# Reshaping a minibinder against a Nocardiopsaceae helix-turn-helix protein

The target is a helix-turn-helix domain-containing protein from Nocardiopsaceae.

Target sequence: MTCAPLTRQELEKLPPVLDPPTAGRLLGIGRTTTYSLLAAGAFPAPAFRAGKRWRIPTAGVCHLLGIAYPPPPARETSESHEEEADDTHQ

Starting binder: MSRKEAKKVIEDALEMLRKAEGDNEAVLDDAMGMLIDAAEQVYDEELADGVYDIINAAAKEMAENPGESDSKIMKKAAKKAIAFIDSLD

Predicted structure:
């Protein structure tokens, strides 16, 4: 069991489209299971093929997890969990 | 990674699958990861696409045949990937 909560920094680094290993990791699913669910049309978030590669919109995975994506502006929403980045602004 | 390095990674995955007894979920997951890593990191788009096609076919076979050994299916996939890479030479 390796599912860890995403930090705001990690959310900001996620690309808008994920590969199956990354999407599975966010959902706590192994790579073999992730590909099997995709093949069966049973993956719990939107997914599509672009050629031979699966593409899984990050927003769909985050929606399933109840996580805002894109993350809201970096203000007080992160609640100072840690000594993280001080990139309050643009 | 080079074409040769990608083949070696897949050969290692096949050997790992052969040494495992029966269907070991952790070994299956690691082997799938090795095939994915080879496809993701190789400097050859045709090779990468072919390996992904083999991965997708193996995943479909596992999903459609829950009574068959997933280890057998993964071994077939690794062997197919090795033969495919050899065919590109």
């Amino acid at each position: 069991m390796t599912c860890a909560p995403l930090t705001r920094q990690e959310l900001e680094k996620l690309p808008p489209v994920l590969d199956p290993p990354t999407a599975g990791r966010l959902l706590g699913i192994g790579r073999t299971t992730t590909y099997s669910l995709l093949a069966a049309g049973a993956f719990p978030a939107p997914a599509f093929r672009a050629g031979k590669r699966w593409r899984i919109p990050t927003a769909g995975v985050c929606h399933l997890l109840g996580i805002a994506y894109p993350p809201p502006p970096a203000r007080e929403t992160s609640e100072s969990h840690e000594e993280e980045a001080d990139d309050t602004h643009q | 990674m080079s074409r040769k390095e990608a083949k070696k990674v897949i050969e290692d995955a096949l050997e790992m699958l052969r040494k495992a007894e029966g269907d070991n979920e952790a070994v299956l997951d690691d082997a799938m990861g090795m095939l994915i890593d080879a496809a993701e990191q190789v400097y050859d788009e045709e090779l990468a696409d072919g390996v992904y096609d083999i991965i997708n076919a193996a995943a479909k076979e596992m999903a459609e045949n829950p009574g068959e050994s997933d280890s057998k299916i993964m071994k077939k996939a690794a062997k197919k990937a090795i033969a495919f890479i050899d065919s590109l030479d």

Everything said here about structure and binding comes from computed predictions, not from measurements.

## The surface from target Gly30 to Tyr35

The first mutant carries D29K and M32A, and the predicted verdict is a large loss against the starting design, our template. Binder Asp29, on helix 2, lies against target Gly30 and Arg31, with a salt bridge to the arginine and a hydrogen bond to its backbone. Binder Met32 rests on target Arg31, Thr32 and Tyr35. The mutant cannot be placed reliably, so we have no new contacts to read. Lysine may repel the arginine, and alanine may leave a hollow.

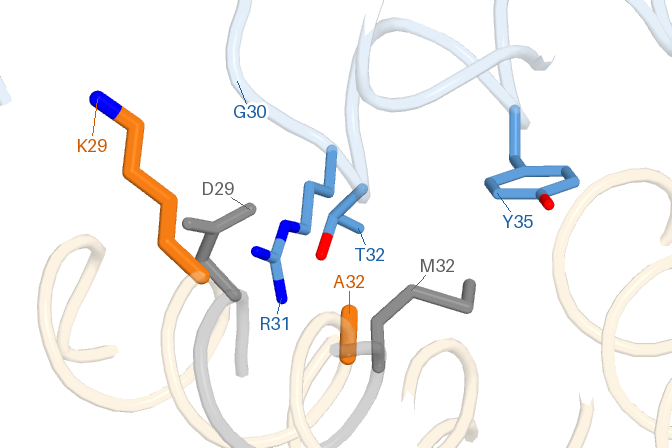
D29K and M32A beside target Gly30, Arg31, Thr32 and Tyr35, with old side chains gray, new ones orange and target residues blue. Only one of the repeated predictions is pictured each time, with dashes for its possible hydrogen bonds; the text counts only contacts that most of the models share.

Introducing M32H and N56D is predicted to lower binding sharply, and again no dependable complex emerges. Histidine substitutes a rigid, polar ring for the greasy methionine beside target Tyr35. On helix 3, binder Asn56 hydrogen-bonds to the backbone of target Lys52. Aspartate has nearly the same shape but lacks the amide NH2, which would matter if asparagine is the donor. The template stays as it is.

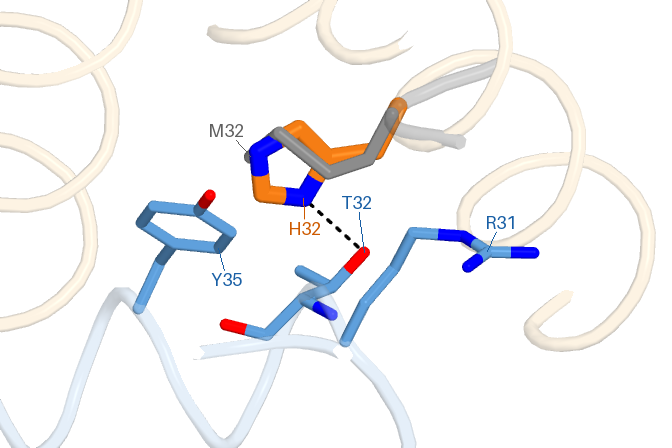
M32H with target Arg31, Thr32 and Tyr35.

## Binder helix 3 along target Tyr35, Lys52 and Arg53

The modelled interaction of the D49H and A59I mutant loses much of the template's strength. Binder Asp49 lies against target Lys52, and histidine removes a negative charge from that positive neighborhood. Binder Ala59 meets target Tyr35, where there may be too little room for isoleucine. With the mutant's position uncertain, I cannot apportion the blame.

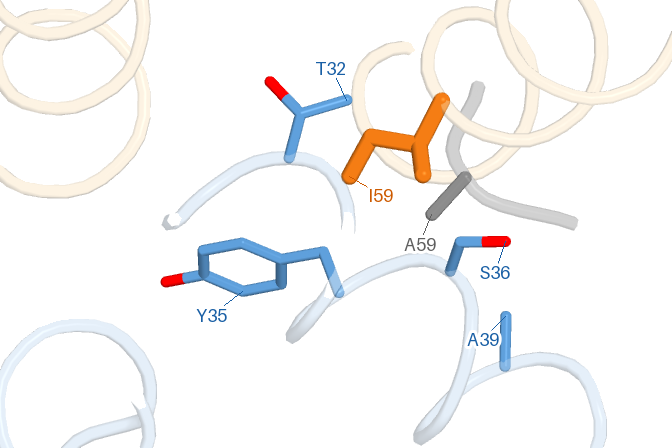
A59I with target Thr32, Tyr35, Ser36 and Ala39.

For Y52D with N56R, the computed verdict is a heavy loss, with no trustworthy binding mode. Binder Tyr52 leans on target Arg53, and although aspartate complements that charge, it gives up the broad aromatic surface. Arginine at binder position 56 replaces a short backbone-binding amide with a long cation, close to target Lys52 and Arg53, which are already positive.

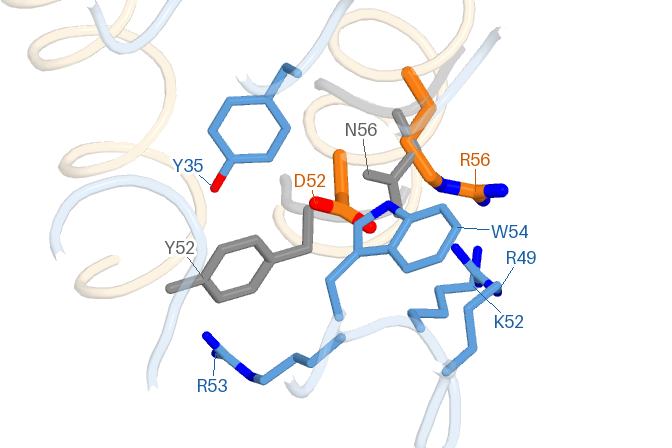
Y52D and N56R with target Tyr35, Arg49, Lys52, Arg53 and Trp54.

## Binder helix 2 and the residues facing target Tyr35

Introducing E25L and M32I is expected to raise binding, and this mutant becomes the template. Binder Glu25 has no consistent partner, whereas Leu25 grazes target Thr32. Binder Ile32 keeps the methionine's contacts with target Arg31 and Tyr35, though not with Thr32. Nearby, binder Asp29 gives up its packing and salt bridge with target Arg31 and gains hydrogen bonds to Thr32. My reading is that the more compact hydrophobic side chain lets helix 2 settle differently, but the leucine could equally be responsible.

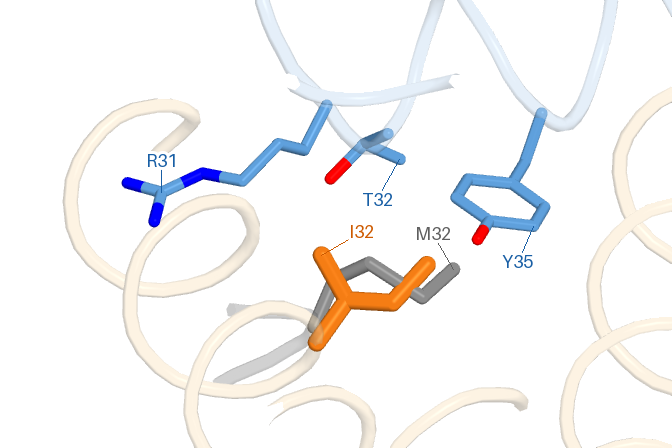
M32I with target Arg31, Thr32 and Tyr35.

With E40I and A59S, the predicted interaction falls far below that of the new template, and the mutant has no well-defined placement. In this template binder Glu40 forms a salt bridge with target Arg53, which isoleucine cannot do. Serine adds a hydroxyl where binder Ala59 meets target Tyr35, and burying it without a partner could be costly.

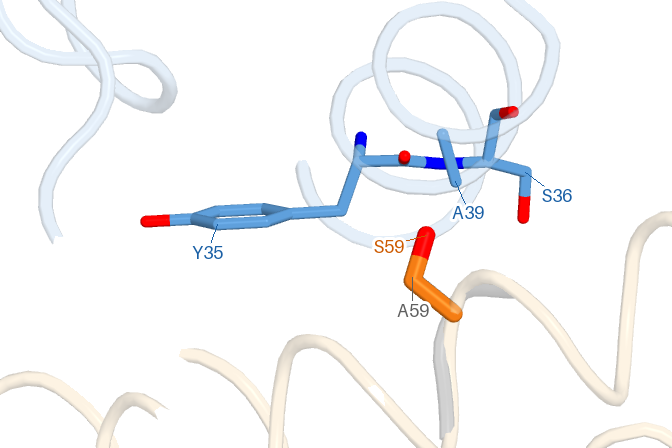
A59S, overlaid on the template's pose, with target Tyr35, Ser36 and Ala39.

L25N with D29F receives a predicted verdict of a large loss. Binder Asp29 sits against target Gly30 and hydrogen-bonds to Arg31 and Thr32, including their backbones. An aspartate is well suited to capping the exposed NH groups at the start of a helix, and phenylalanine has no side-chain acceptor to offer. Asparagine also makes binder position 25 polar again beside target Thr32. The model finds no convincing fit for the pair.

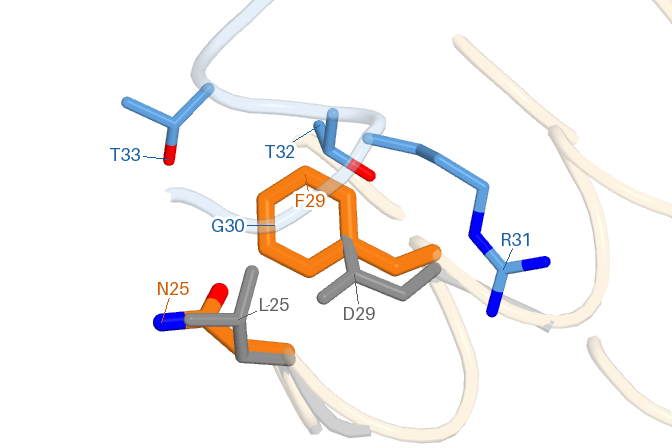
L25N and D29F, overlaid on the template's pose, with target Gly30, Arg31, Thr32 and Thr33.

Introducing A59Q and K60M should, by prediction, weaken binding severely, and leaves the binding mode unresolved. Binder Lys60 only skims target Ala39, so its contacts say little about the effect of methionine. I suspect binder position 59 more: isoleucine, serine and now glutamine all appear in losing mutants, consistent with a spot against target Tyr35 that suits something small and nonpolar.

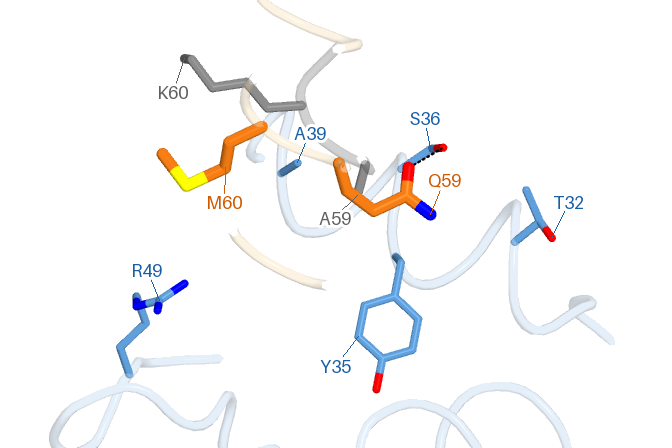
A59Q and K60M with target Thr32, Tyr35, Ser36, Ala39 and Arg49.

## The charged patch at target Lys52 and Arg53

The D49L and M62L mutant makes a far weaker predicted interaction than the template, though here there is a complex to inspect. Binder Leu49 still lies against target Lys52, as the aspartate does. Binder Leu62 only brushes target Thr32 and Ser36, where Met62 sits firmly against Thr32.

Elsewhere, the salt bridges from binder Asp53 to target Lys52 and from binder Glu40 to target Arg53 disappear, and Glu40 ends up near the like-charged target Asp19. This suggests a small shift of the binder that spoils its charge pairing, though either replacement could cause it.

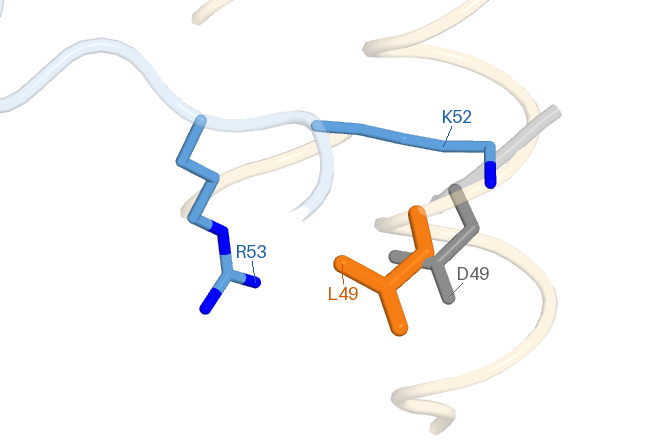
D49L with target Lys52 and Arg53.

## Close approaches to the target helix bearing Arg31

The computed verdict on L28V with G33D is a steep loss, without a credible docked structure. Binder Leu28 hydrogen-bonds to target Thr32 through its backbone. Valine could do the same in principle, but it is less comfortable in a helix. Binder Gly33 just reaches target Arg31, and while aspartate looks attractive by charge, there may be no space for it.

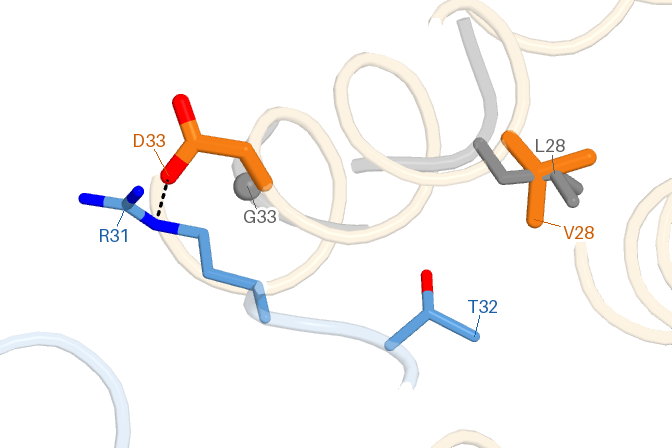
L28V and G33D with target Arg31 and Thr32.

Introducing I32Q and A63T is predicted to cut binding substantially, leaving the binder's placement in doubt. Glutamine puts a polar amide where binder Ile32 covers target Arg31 and Tyr35. Taken with the alanine and histidine mutants, this suggests that the position needs a sizeable hydrophobic side chain. Threonine also adds branched bulk at binder Ala63, which lightly touches target Ser36 and Ala40.

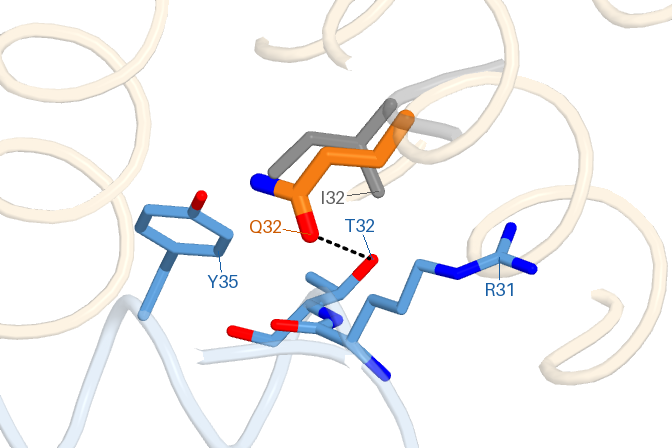
I32Q with target Arg31, Thr32 and Tyr35.

## Polar contacts at both ends of the site

The modelled interaction of the E40D and N56R mutant loses a great deal against the template, and no reliable complex forms. Aspartate keeps the charge of binder Glu40 but is a methylene shorter, perhaps too short to reach target Arg53. Arginine again replaces binder Asn56, the partner of the target Lys52 backbone. Its presence in another losing mutant is suggestive, though it is never tested alone.

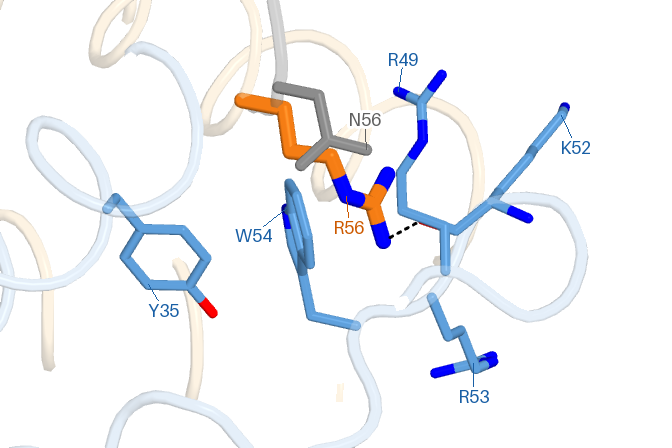
N56R with target Tyr35, Arg49, Lys52, Arg53 and Trp54.

D29Q with N56I draws a predicted verdict of a major loss, with the mutant's orientation undetermined. Both replacements fall on binder residues that read the target's backbone. Glutamine can hydrogen-bond, but it is longer than Asp29 and neutral, so it may fit poorly at target Arg31 and Thr32. The isoleucine side chain cannot reproduce the bond to target Lys52 at all.

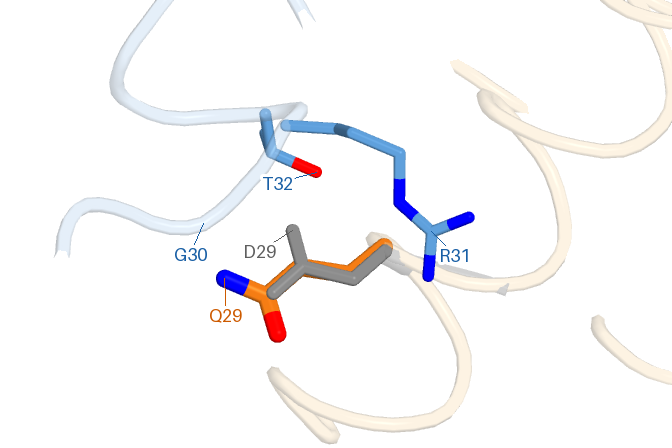
D29Q, overlaid on the template's pose, with target Gly30, Arg31 and Thr32.

Introducing D29Q and D30Q is likewise expected to lower binding greatly, and yields no secure model. Binder Asp30 forms a salt bridge with target Arg31, so this mutant neutralizes both acids beside that arginine. Lysine, phenylalanine and glutamine at binder position 29 all accompany large predicted losses, which points toward a need for a short carboxylate.

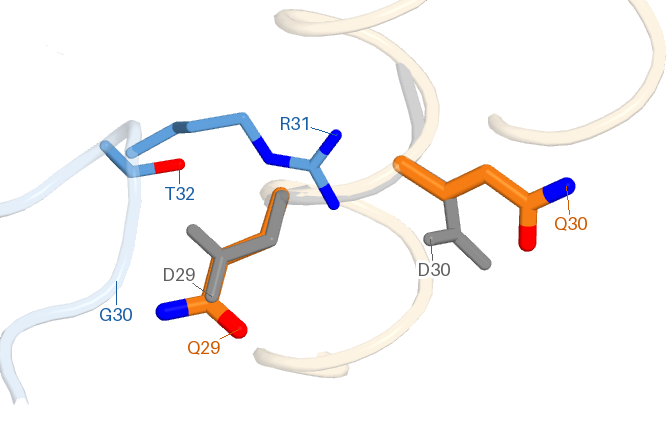
D29Q and D30Q, overlaid on the template's pose, with target Gly30, Arg31 and Thr32.

## The binder's periphery and the acids facing target Lys52 and Arg53

The predicted interaction of the E61R and A78V mutant gains strength over the template, and both replacements are carried forward. Neither binder position 61, on helix 3, nor position 78, on helix 4, touches the target consistently before or after. The only contact gained is a firmer one between binder Leu25 and target Thr32. An adjustment within the helical bundle is plausible, but the contacts do not really explain the result.

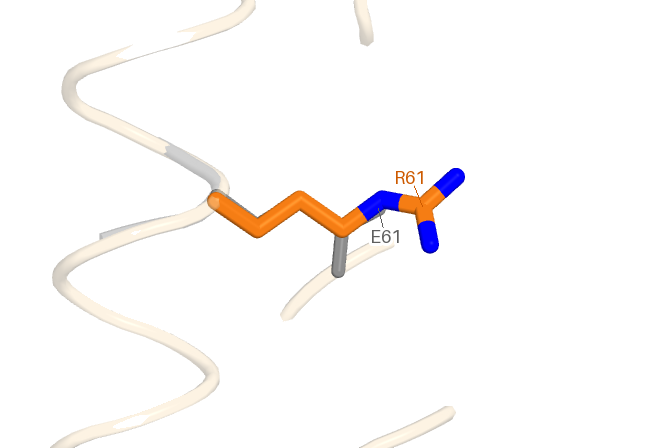
E61R, with no target residue near enough to be drawn.

For E40M with D53E, the computed verdict is a large loss, and the mutant cannot be positioned with any assurance. Methionine cannot replace the salt bridge from binder Glu40 to target Arg53. Binder Asp53 lies against target Lys52 and pairs with its charge; glutamate keeps that charge but may overshoot the partner. The template is unchanged.

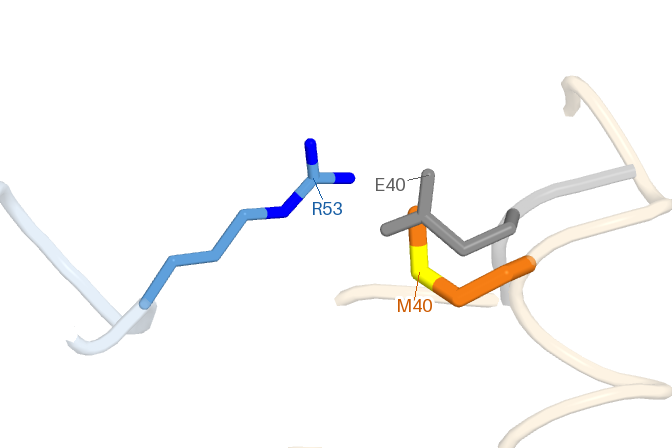
E40M, overlaid on the template's pose, with target Arg53.

## The complex as a whole

The best design carries E25L, M32I, E61R and A78V. It is predicted to bind far better than the starting design, and its interface is modelled with confidence.

Final binder: MSRKEAKKVIEDALEMLRKAEGDNLAVLDDAIGMLIDAAEQVYDEELADGVYDIINAAAKRMAENPGESDSKIMKKAVKKAIAFIDSLD

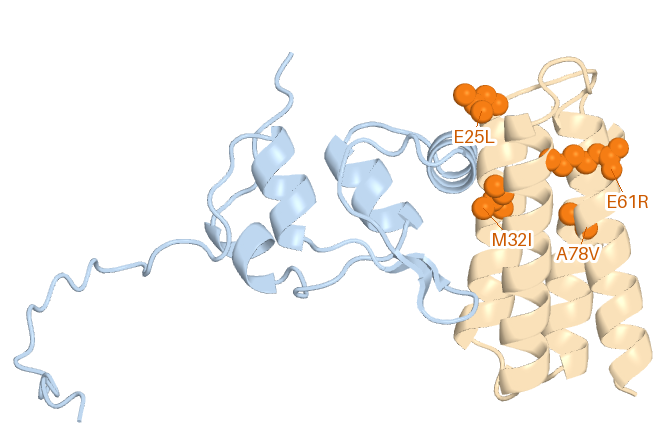
The whole final complex, with the target pale blue, the binder pale orange and the side chains that differ from the start as orange spheres.

## What this target wants from a binder

Every mutant changes a pair of residues, so preferences at single positions remain inferences. The predictions favor a hydrophobic center around target Tyr35, made of binder Ile32, Ile36, Ile55 and a small Ala59. Binder Ile36 also reaches target Pro21, while binder Leu25, Ile32 and Met62 cover target Thr32.

Around that center, the predictions favor acids and short polar groups. Binder Asp29 binds the backbone of target Arg31 and Thr32, and binder Asp30 pairs with Arg31. At the other end, binder Glu40 pairs with target Arg53, binder Asp49 and Asp53 attend target Lys52, and binder Asn56 holds that lysine's backbone. Binder Tyr52 supplies an aromatic surface against both basic residues.

The models argue against removing these acids, replacing Asn56, putting a small or polar side chain at binder position 32, or adding bulk or polarity at position 59. Even exchanges between aspartate and glutamate appear only in mutants predicted to bind much worse, so reach probably matters along with charge.